Minibinder variants against a Sediminispirochaeta response regulator receiver protein

The starting design is an 84-residue helical minibinder that lays its first and third helices against a response regulator receiver protein from Sediminispirochaeta. Every structure and change in binding described here is computed, and none is measured.

Target sequence: MAQILIADDEIYVRDLIKRSLAHGPHSFFEASDGNETIRILEEYPVDLLIIDMVMPHKGGLETLMDLRLKNENLKVIAITGKISTDRDSMKGLARQFHIDAVFEKPFDIFEFTQSVESLLEK

Starting design: SREVQRTIRKIKRKVKRINQLVRKIQKTPVGEQGDLVRQLRRIAKKLRRIAKKSTDPAILMLADAALSFIQMLLESIAEAEAAQ

A model of the two together, with the target as the first chain:
């Protein structure tokens, strides 16, 4: 039912996310950096972007900047590493880029899966 | 506008540099990240100056987003150091 793009340079993370969502009627696209992410979004209809903020070549933040400059209207879940506490700065970032949820690595896969399914039901 | 687009490109180049610094921080032992932290703070200073000089909504949005990201990184690094 939903078309999901997973943008993360770690294949293990992408596989984990796909397996956690395998019970649902979803199809997946994968990207390993922000350049691939943009290319896929230009070529295919995507309902949800799951994006790592730090990737080689073009990171998630620069990618989100490009998307918002183009007024893309797409649901976004951001994944971050090494941000271990709740911060007002992350809330500000999420609001400005209309990021629907933020998860810190390592993340609880059950909480992550529930957030994805809840977001897609809207 | 050409000047707005030049400024947006400057911000994006700084964001690319932030991404490179974070990747280096991830490979650097806690307690040895001081030079990388100093570089992040210098980028933040430059972004603040760009935001102060601009009234363009896109420039302000991008600069503030980049500043928020740097702030999160610096706080995360400080917490990791305190936990050592």
């Amino acid at each position: 039912m939903a078309q999901i793009l997973i943008a993360d340079d770690e294949i293990y993370v992408r596989d984990l996310i796909k397996r956690s969502l395998a019970h649902g009627p979803h199809s997946f696209f994968e990207a390993s950096d922000g350049n691939e992410t943009i290319r896929i979004l230009e070529e295919y209809p995507v309902d949800l972007l799951i994006i790592d903020m730090v990737m080689p070549h073009k990171g998630g933040l620069e990618t989100l900047m490009d998307l918002r400059l183009k007024n893309e209207n797409l649901k976004v879940i951001a994944i971050t590493g090494k941000i271990s506490t709740d911060r007002d700065s992350m809330k500000g970032l999420a609001r400005q880029f209309h990021i629907d949820a933020v998860f810190e690595k390592p993340f609880d896969i059950f909480e992550f899966t529930q957030s994805v399914e809840s977001l897609l039901e809207k | 506008s050409r000047e707005v687009q030049r400024t947006i490109r400057k911000i994006k180049r700084k964001v690319k540099r932030i991404n490179q610094l974070v990747r280096k921080i991830q490979k650097t032992p806690v307690g040895e990240q001081g030079d990388l932290v100093r570089q992040l703070r210098r980028i933040a200073k430059k972004l603040r100056r760009i935001a102060k000089k601009s009234t363009d909504p896109a420039i302000l949005m991008l600069a503030d987003a980049a500043l928020s990201f740097i702030q999160m990184l610096l706080e995360s690094i400080a917490e990791a150091e305190a936990a050592q």

On the binder's first helix, Val15 rests against target Leu61, Glu62 and Met65, while Lys12 and Lys16 form salt bridges with target Asp66 and Glu62, respectively. Binder Asn19, Val22 and Arg23 meet the target loop from Val54 to Pro56. On the third helix, Ala65 lies against target Phe97, Phe69 covers target Met53 and Leu61, and Met72, Ser76 and Glu79 follow the target loop around Ile83. Each mutant is made from, and compared with, the working design, meaning the best one so far.

V22L: no real change in predicted binding. Binder Val22 leans on target Val54, and leucine does the same. Either hydrophobic side chain seems to suit this loop contact, and the extra carbon finds no new partner. The working design keeps valine.

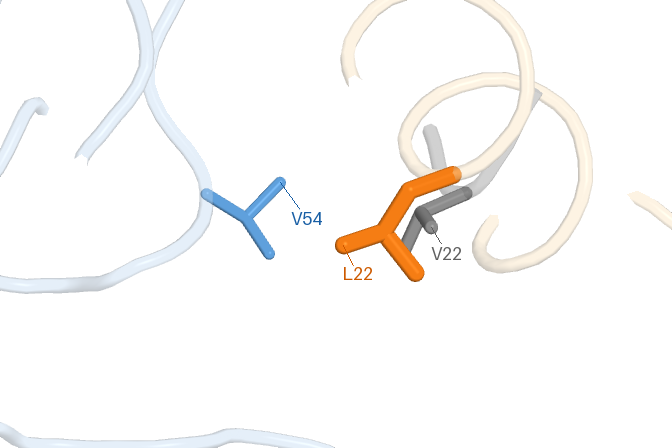
V22L beside target Val54, with the old side chain in gray, the new one in orange and the target in blue. These views use one predicted model apiece and draw its polar contacts as dashes; the text follows the consensus of the predictions, so the two can differ.

A65Q pushes predicted binding sharply downward. Binder Ala65 sits against target Phe97, with its backbone hydrogen-bonded to target Gln96. The glutamine mutant cannot be placed reliably on the target, so there are no new contacts to read. A likely explanation is that the helices approach too closely here to admit a long polar side chain. Alanine stays.

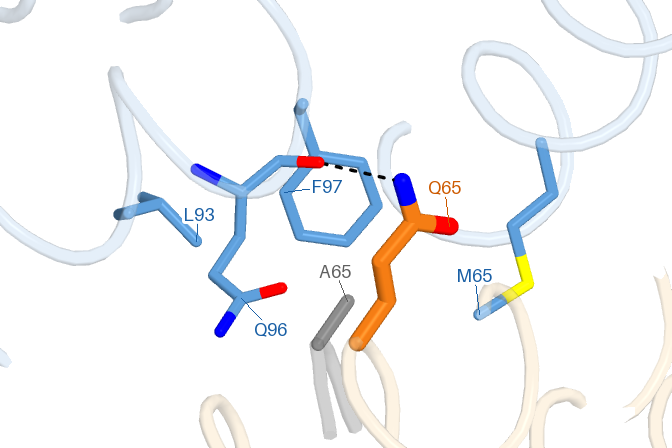
A65Q with target Met65, Leu93, Gln96 and Phe97.

If N19Y+S68Q goes ahead, the working design is expected to remain the better binder by far. Binder Asn19 hydrogen-bonds to the backbone of target Met55, and binder Ser68, on the third helix, only grazes target Ser89 and Leu93. With both enlarged, no dependable complex emerges. A lost hydrogen bond or crowding at either site could be responsible, and the two replacements cannot be judged separately. Neither is kept.

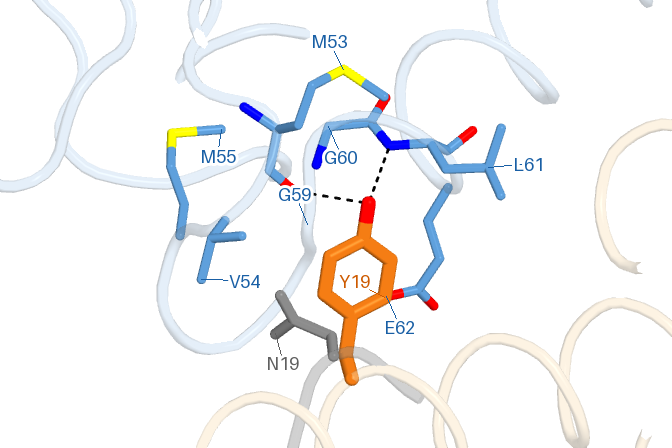
N19Y with target Met53 to Met55 and Gly59 to Glu62.

The model suggests that K16R leaves affinity for the target higher than before. Binder Lys16 forms a salt bridge with target Glu62, and arginine preserves it while also lying against that residue. Its broad, flat charged group may engage the carboxylate more fully. The gain comes despite the nearby positive charge of target Lys58, and despite binder Ile8 losing contact with target Leu69 and binder Ala65 losing its hydrogen bond to target Gln96. This mutant becomes the working design.

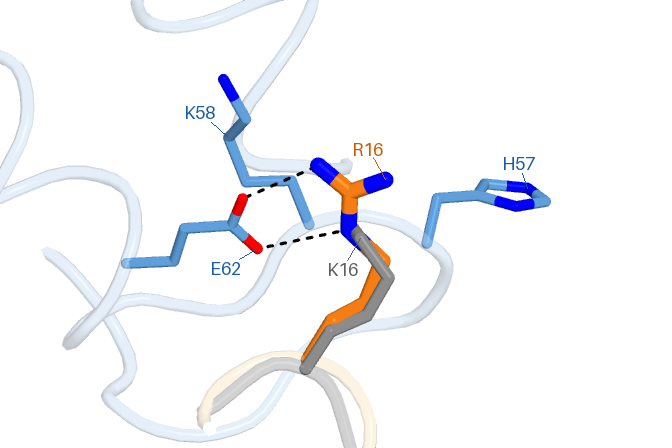
K16R with target His57, Lys58 and Glu62.

Following M72E, the binder is predicted to hold the target about as tightly as the working design does. Binder Met72 nestles among target Ile83, Ser89 and Met90, whereas glutamate only brushes these and target Ser84. Trading a hydrophobic contact for a charge might seem costly, and the contacts do not explain why it is tolerated. Methionine is retained.

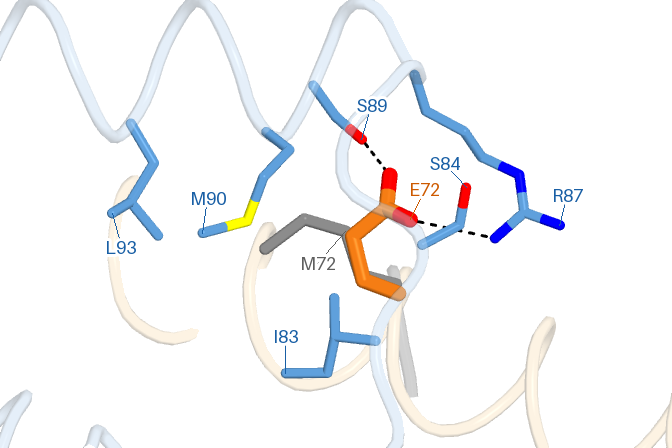
M72E with target Ile83, Ser84, Arg87, Ser89, Met90 and Leu93.

With R16K+F69I in place, computed binding falls steeply. In the working design, Arg16 pairs with target Glu62, and Phe69 contacts target Met53, Leu61 and Ile83. The mutant has no trustworthy bound arrangement. Returning to lysine undoes the earlier gain, but the starting design docks with that same lysine, so the lost fit points to isoleucine. Its shorter, branched side chain probably cannot fill the space of the ring. Both replacements are dropped.

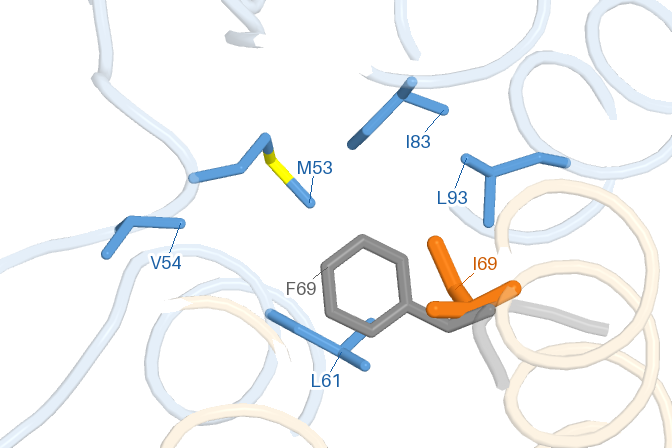
F69I with target Met53, Val54, Leu61, Ile83 and Leu93.

F69L: a much worse predicted binder. Leucine still reaches target Leu61 but gives up the phenylalanine's contacts with target Met53 and Ile83. The hydrogen bond from binder Asp64 to target Gln96 also disappears. Hydrophobic character alone appears insufficient here, as the ring spans a patch formed by a helix and two loops, which leucine only partly covers. Phenylalanine stays.

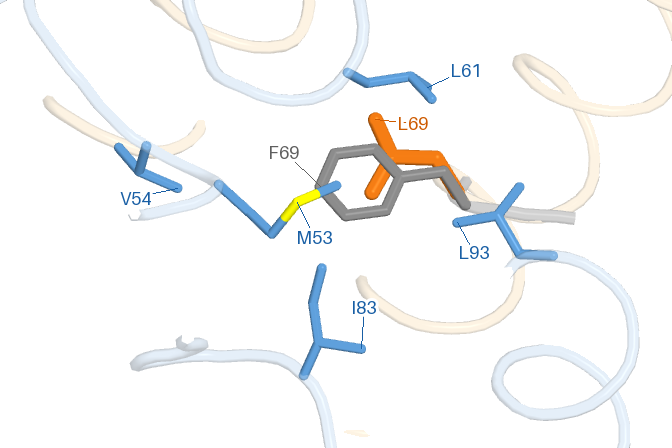
F69L with target Met53, Val54, Leu61, Ile83 and Leu93.

Basically, D64N+L73V pushes modelled binding upward. Both third-helix positions loosen their own contacts: binder Asp64 hydrogen-bonds to target Gln96 and binder Leu73 rests on target Ile83, while their replacements only skim those partners. Elsewhere, binder Ile8 regains target Leu69, binder Glu75 gains a hydrogen bond to target Ser89, and binder Ser76 gains one to the backbone of target Ser84. Binder Arg16 lies less snugly against target Glu62. The binder may be settling into a better overall position, though neither replacement can be credited alone. Both enter the working design.

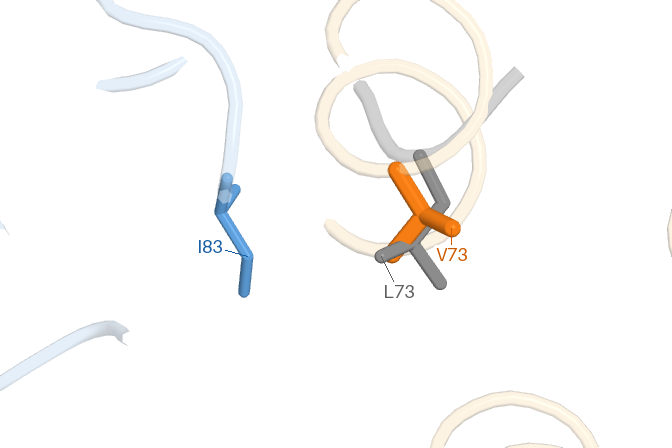
L73V beside target Ile83.

If A58K goes ahead, the mutant is expected to roughly match the working design as a binder. Binder Ala58 scarcely reaches target Leu69, while the longer lysine lies against it. The added contact may be too peripheral to repay the cost of restraining a flexible side chain. The replacement is not carried forward.

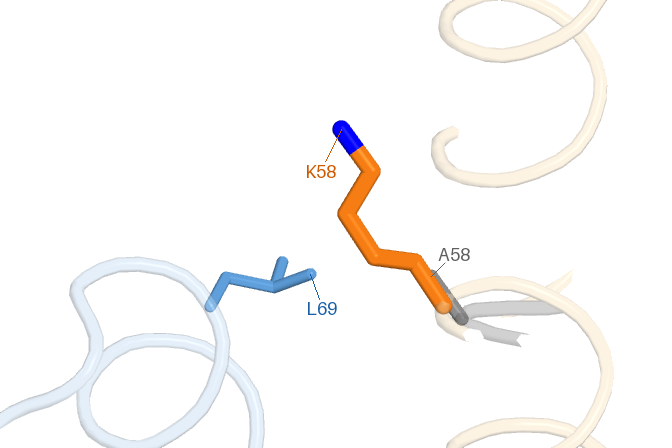
A58K beside target Leu69.

The model suggests that S76D leaves affinity about where it was. Binder Ser76 contacts target Ile83 and Ser84 and hydrogen-bonds to the latter's backbone. Aspartate keeps that bond and the Ile83 contact and adds a salt bridge with target Arg87, while binder Met72 loses touch with target Leu93. These changes may cancel, and salt bridges exposed to water often contribute little. Serine remains.

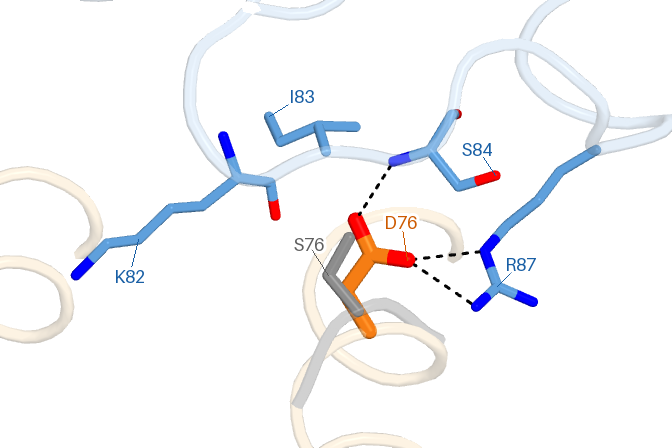
S76D with target Lys82, Ile83, Ser84 and Arg87.

Following R23M, the binder is predicted to attach about as tightly as before. Binder Arg23 lies along target Val54, Met55 and Pro56, and methionine keeps the first and last of these contacts. Arginine forms no salt bridge with the target here, which may be why its charge is dispensable. The working design is unchanged.

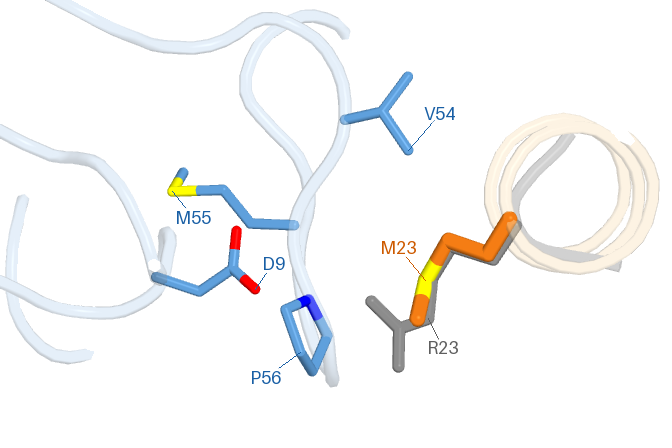
R23M with target Asp9, Val54, Met55 and Pro56.

With M72L in place, computed binding stays about level. Binder Met72 now touches target Ile83, Ser89, Met90 and Leu93, of which the shorter leucine retains Ser89 and Met90. Taken with the glutamate mutant, this suggests that the position contributes less than its broad contact implies. Methionine again stays.

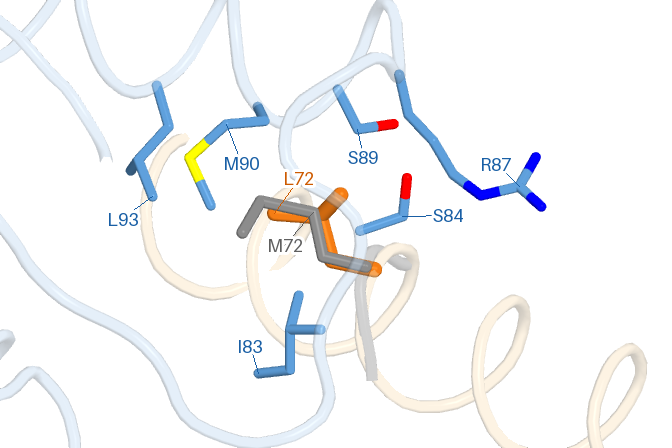
M72L with target Ile83, Ser84, Arg87, Ser89, Met90 and Leu93.

N64M: essentially no change in predicted binding. Binder Asn64 makes only glancing contact with target Gln96, and methionine does no more. With so little engagement, there seems to be little to choose between a polar and a nonpolar side chain. Asparagine is kept.

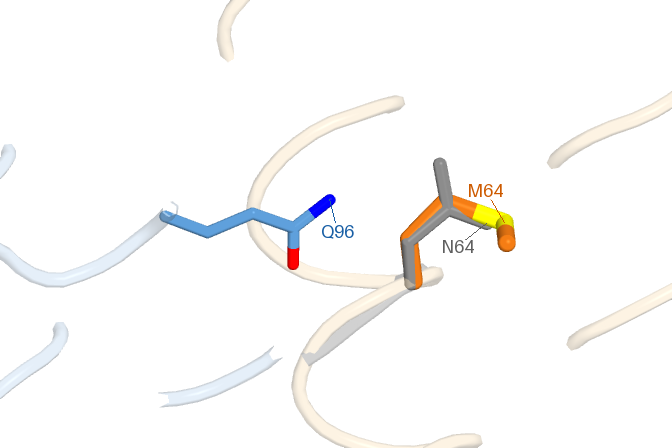
N64M beside target Gln96.

S76L pushes modelled binding a long way down. Leucine at binder position 76 still meets target Ile83 but loses the serine's contact with target Ser84, including the backbone hydrogen bond. Serine and aspartate both make that bond and fare alike, so this loop probably prefers a compact polar partner. Leucine's bulk may add to the penalty. The working design keeps serine.

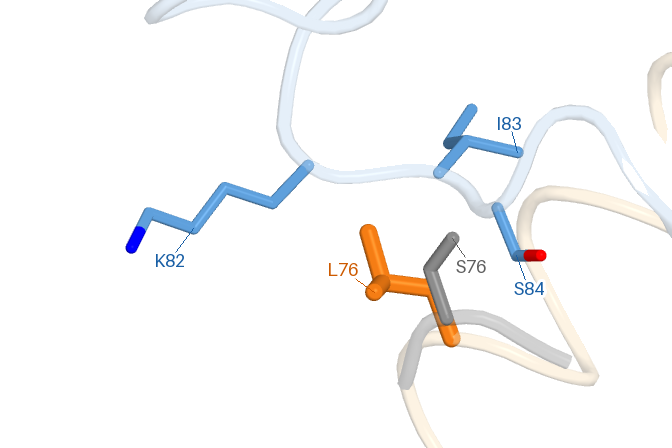
S76L with target Lys82, Ile83 and Ser84.

If R23I goes ahead, the mutant and the working design are expected to bind about equally. Isoleucine keeps the arginine's contact with target Val54 but not those with target Met55 and Pro56. Meanwhile binder Arg16 settles against target Glu62, binder Phe69 picks up target Val54, and binder Ile8 leaves target Leu69. Gains and losses may balance, and arginine stays.

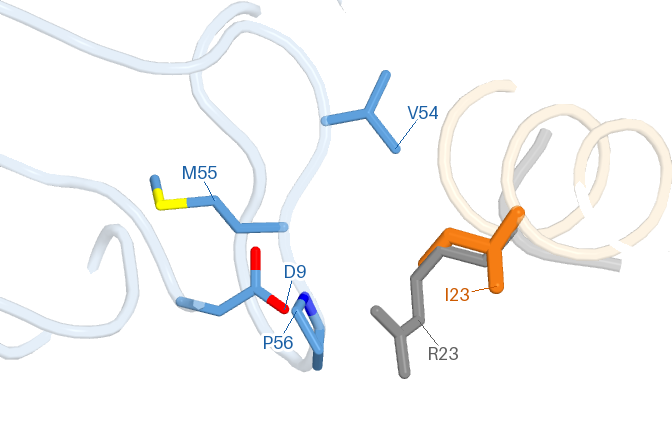
R23I with target Asp9, Val54, Met55 and Pro56.

The model suggests that V15A raises affinity for the target. Alanine at binder position 15 touches target Leu61, Glu62 and Met65, just as valine does. The differences lie elsewhere, as binder Ile11, Arg16 and Asn64 close onto target Met65, Glu62 and Gln96, respectively. The smaller side chain plausibly lets the proteins sit closer, and alanine also favors a helix more than valine does. The replacement joins the working design.

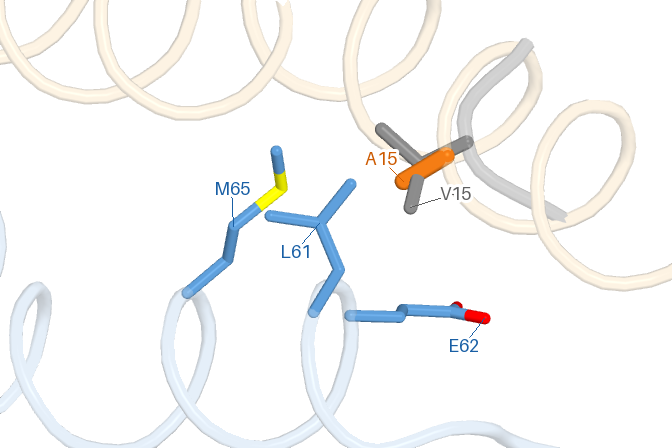
V15A with target Leu61, Glu62 and Met65.

Following R23Q, the binder is predicted to hold on about as tightly as the working design. Glutamine contacts target Val54 but lacks the arginine's reach to target Met55 and Pro56, while binder Leu62 gains contact with target Phe97. Every side chain tried at position 23 meets target Val54, and further coverage of that loop appears optional. Glutamine is not adopted.

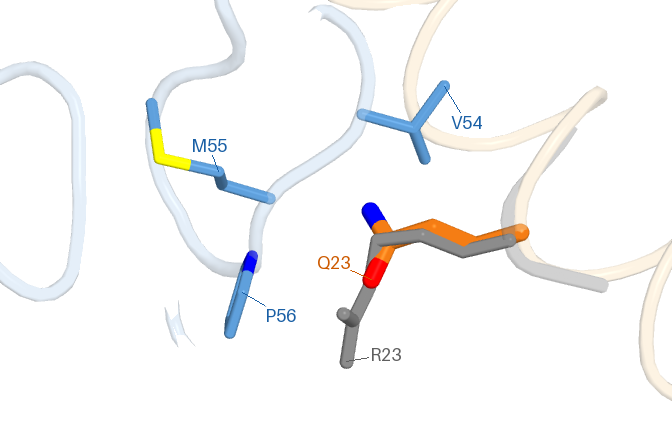
R23Q with target Val54, Met55 and Pro56.

The best design overall is the starting sequence with V15A+K16R+D64N+L73V. It is predicted to bind far better than the start, and its interface is modelled with confidence.

Final design: SREVQRTIRKIKRKARRINQLVRKIQKTPVGEQGDLVRQLRRIAKKLRRIAKKSTDPAILMLANAALSFIQMVLESIAEAEAAQ

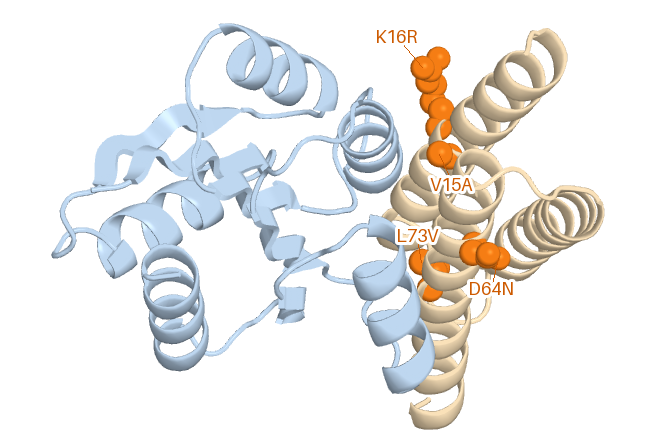
The whole final complex, with the target in pale blue, the binder in pale orange and the side chains that differ from the start as orange spheres.

Against this target, the predictions favor two closely seated helices with an aromatic anchor. Binder position 69 does best as phenylalanine, over target Met53 and Leu61. Alanine is favored where the binder faces the target's helices, at position 15 against target Leu61, Glu62 and Met65, and at position 65 against target Gln96 and Phe97. Positive binder residues at 12 and 16 complement target Asp66 and Glu62, with arginine preferred to lysine at 16. Binder position 76 suits a compact polar residue, serine or aspartate, beside target Ile83, although its backbone hydrogen bond does not appear in the final model. Binder Asn64 and Val73 are favored as a pair.

The predictions argue against leucine or isoleucine at binder position 69, glutamine at 65, leucine at 76, and the combination of Tyr19 with Gln68. Binder positions 22, 23, 58 and 72 accept the replacements tried with little predicted effect, so an added or lost contact there is a poor guide to which design is better.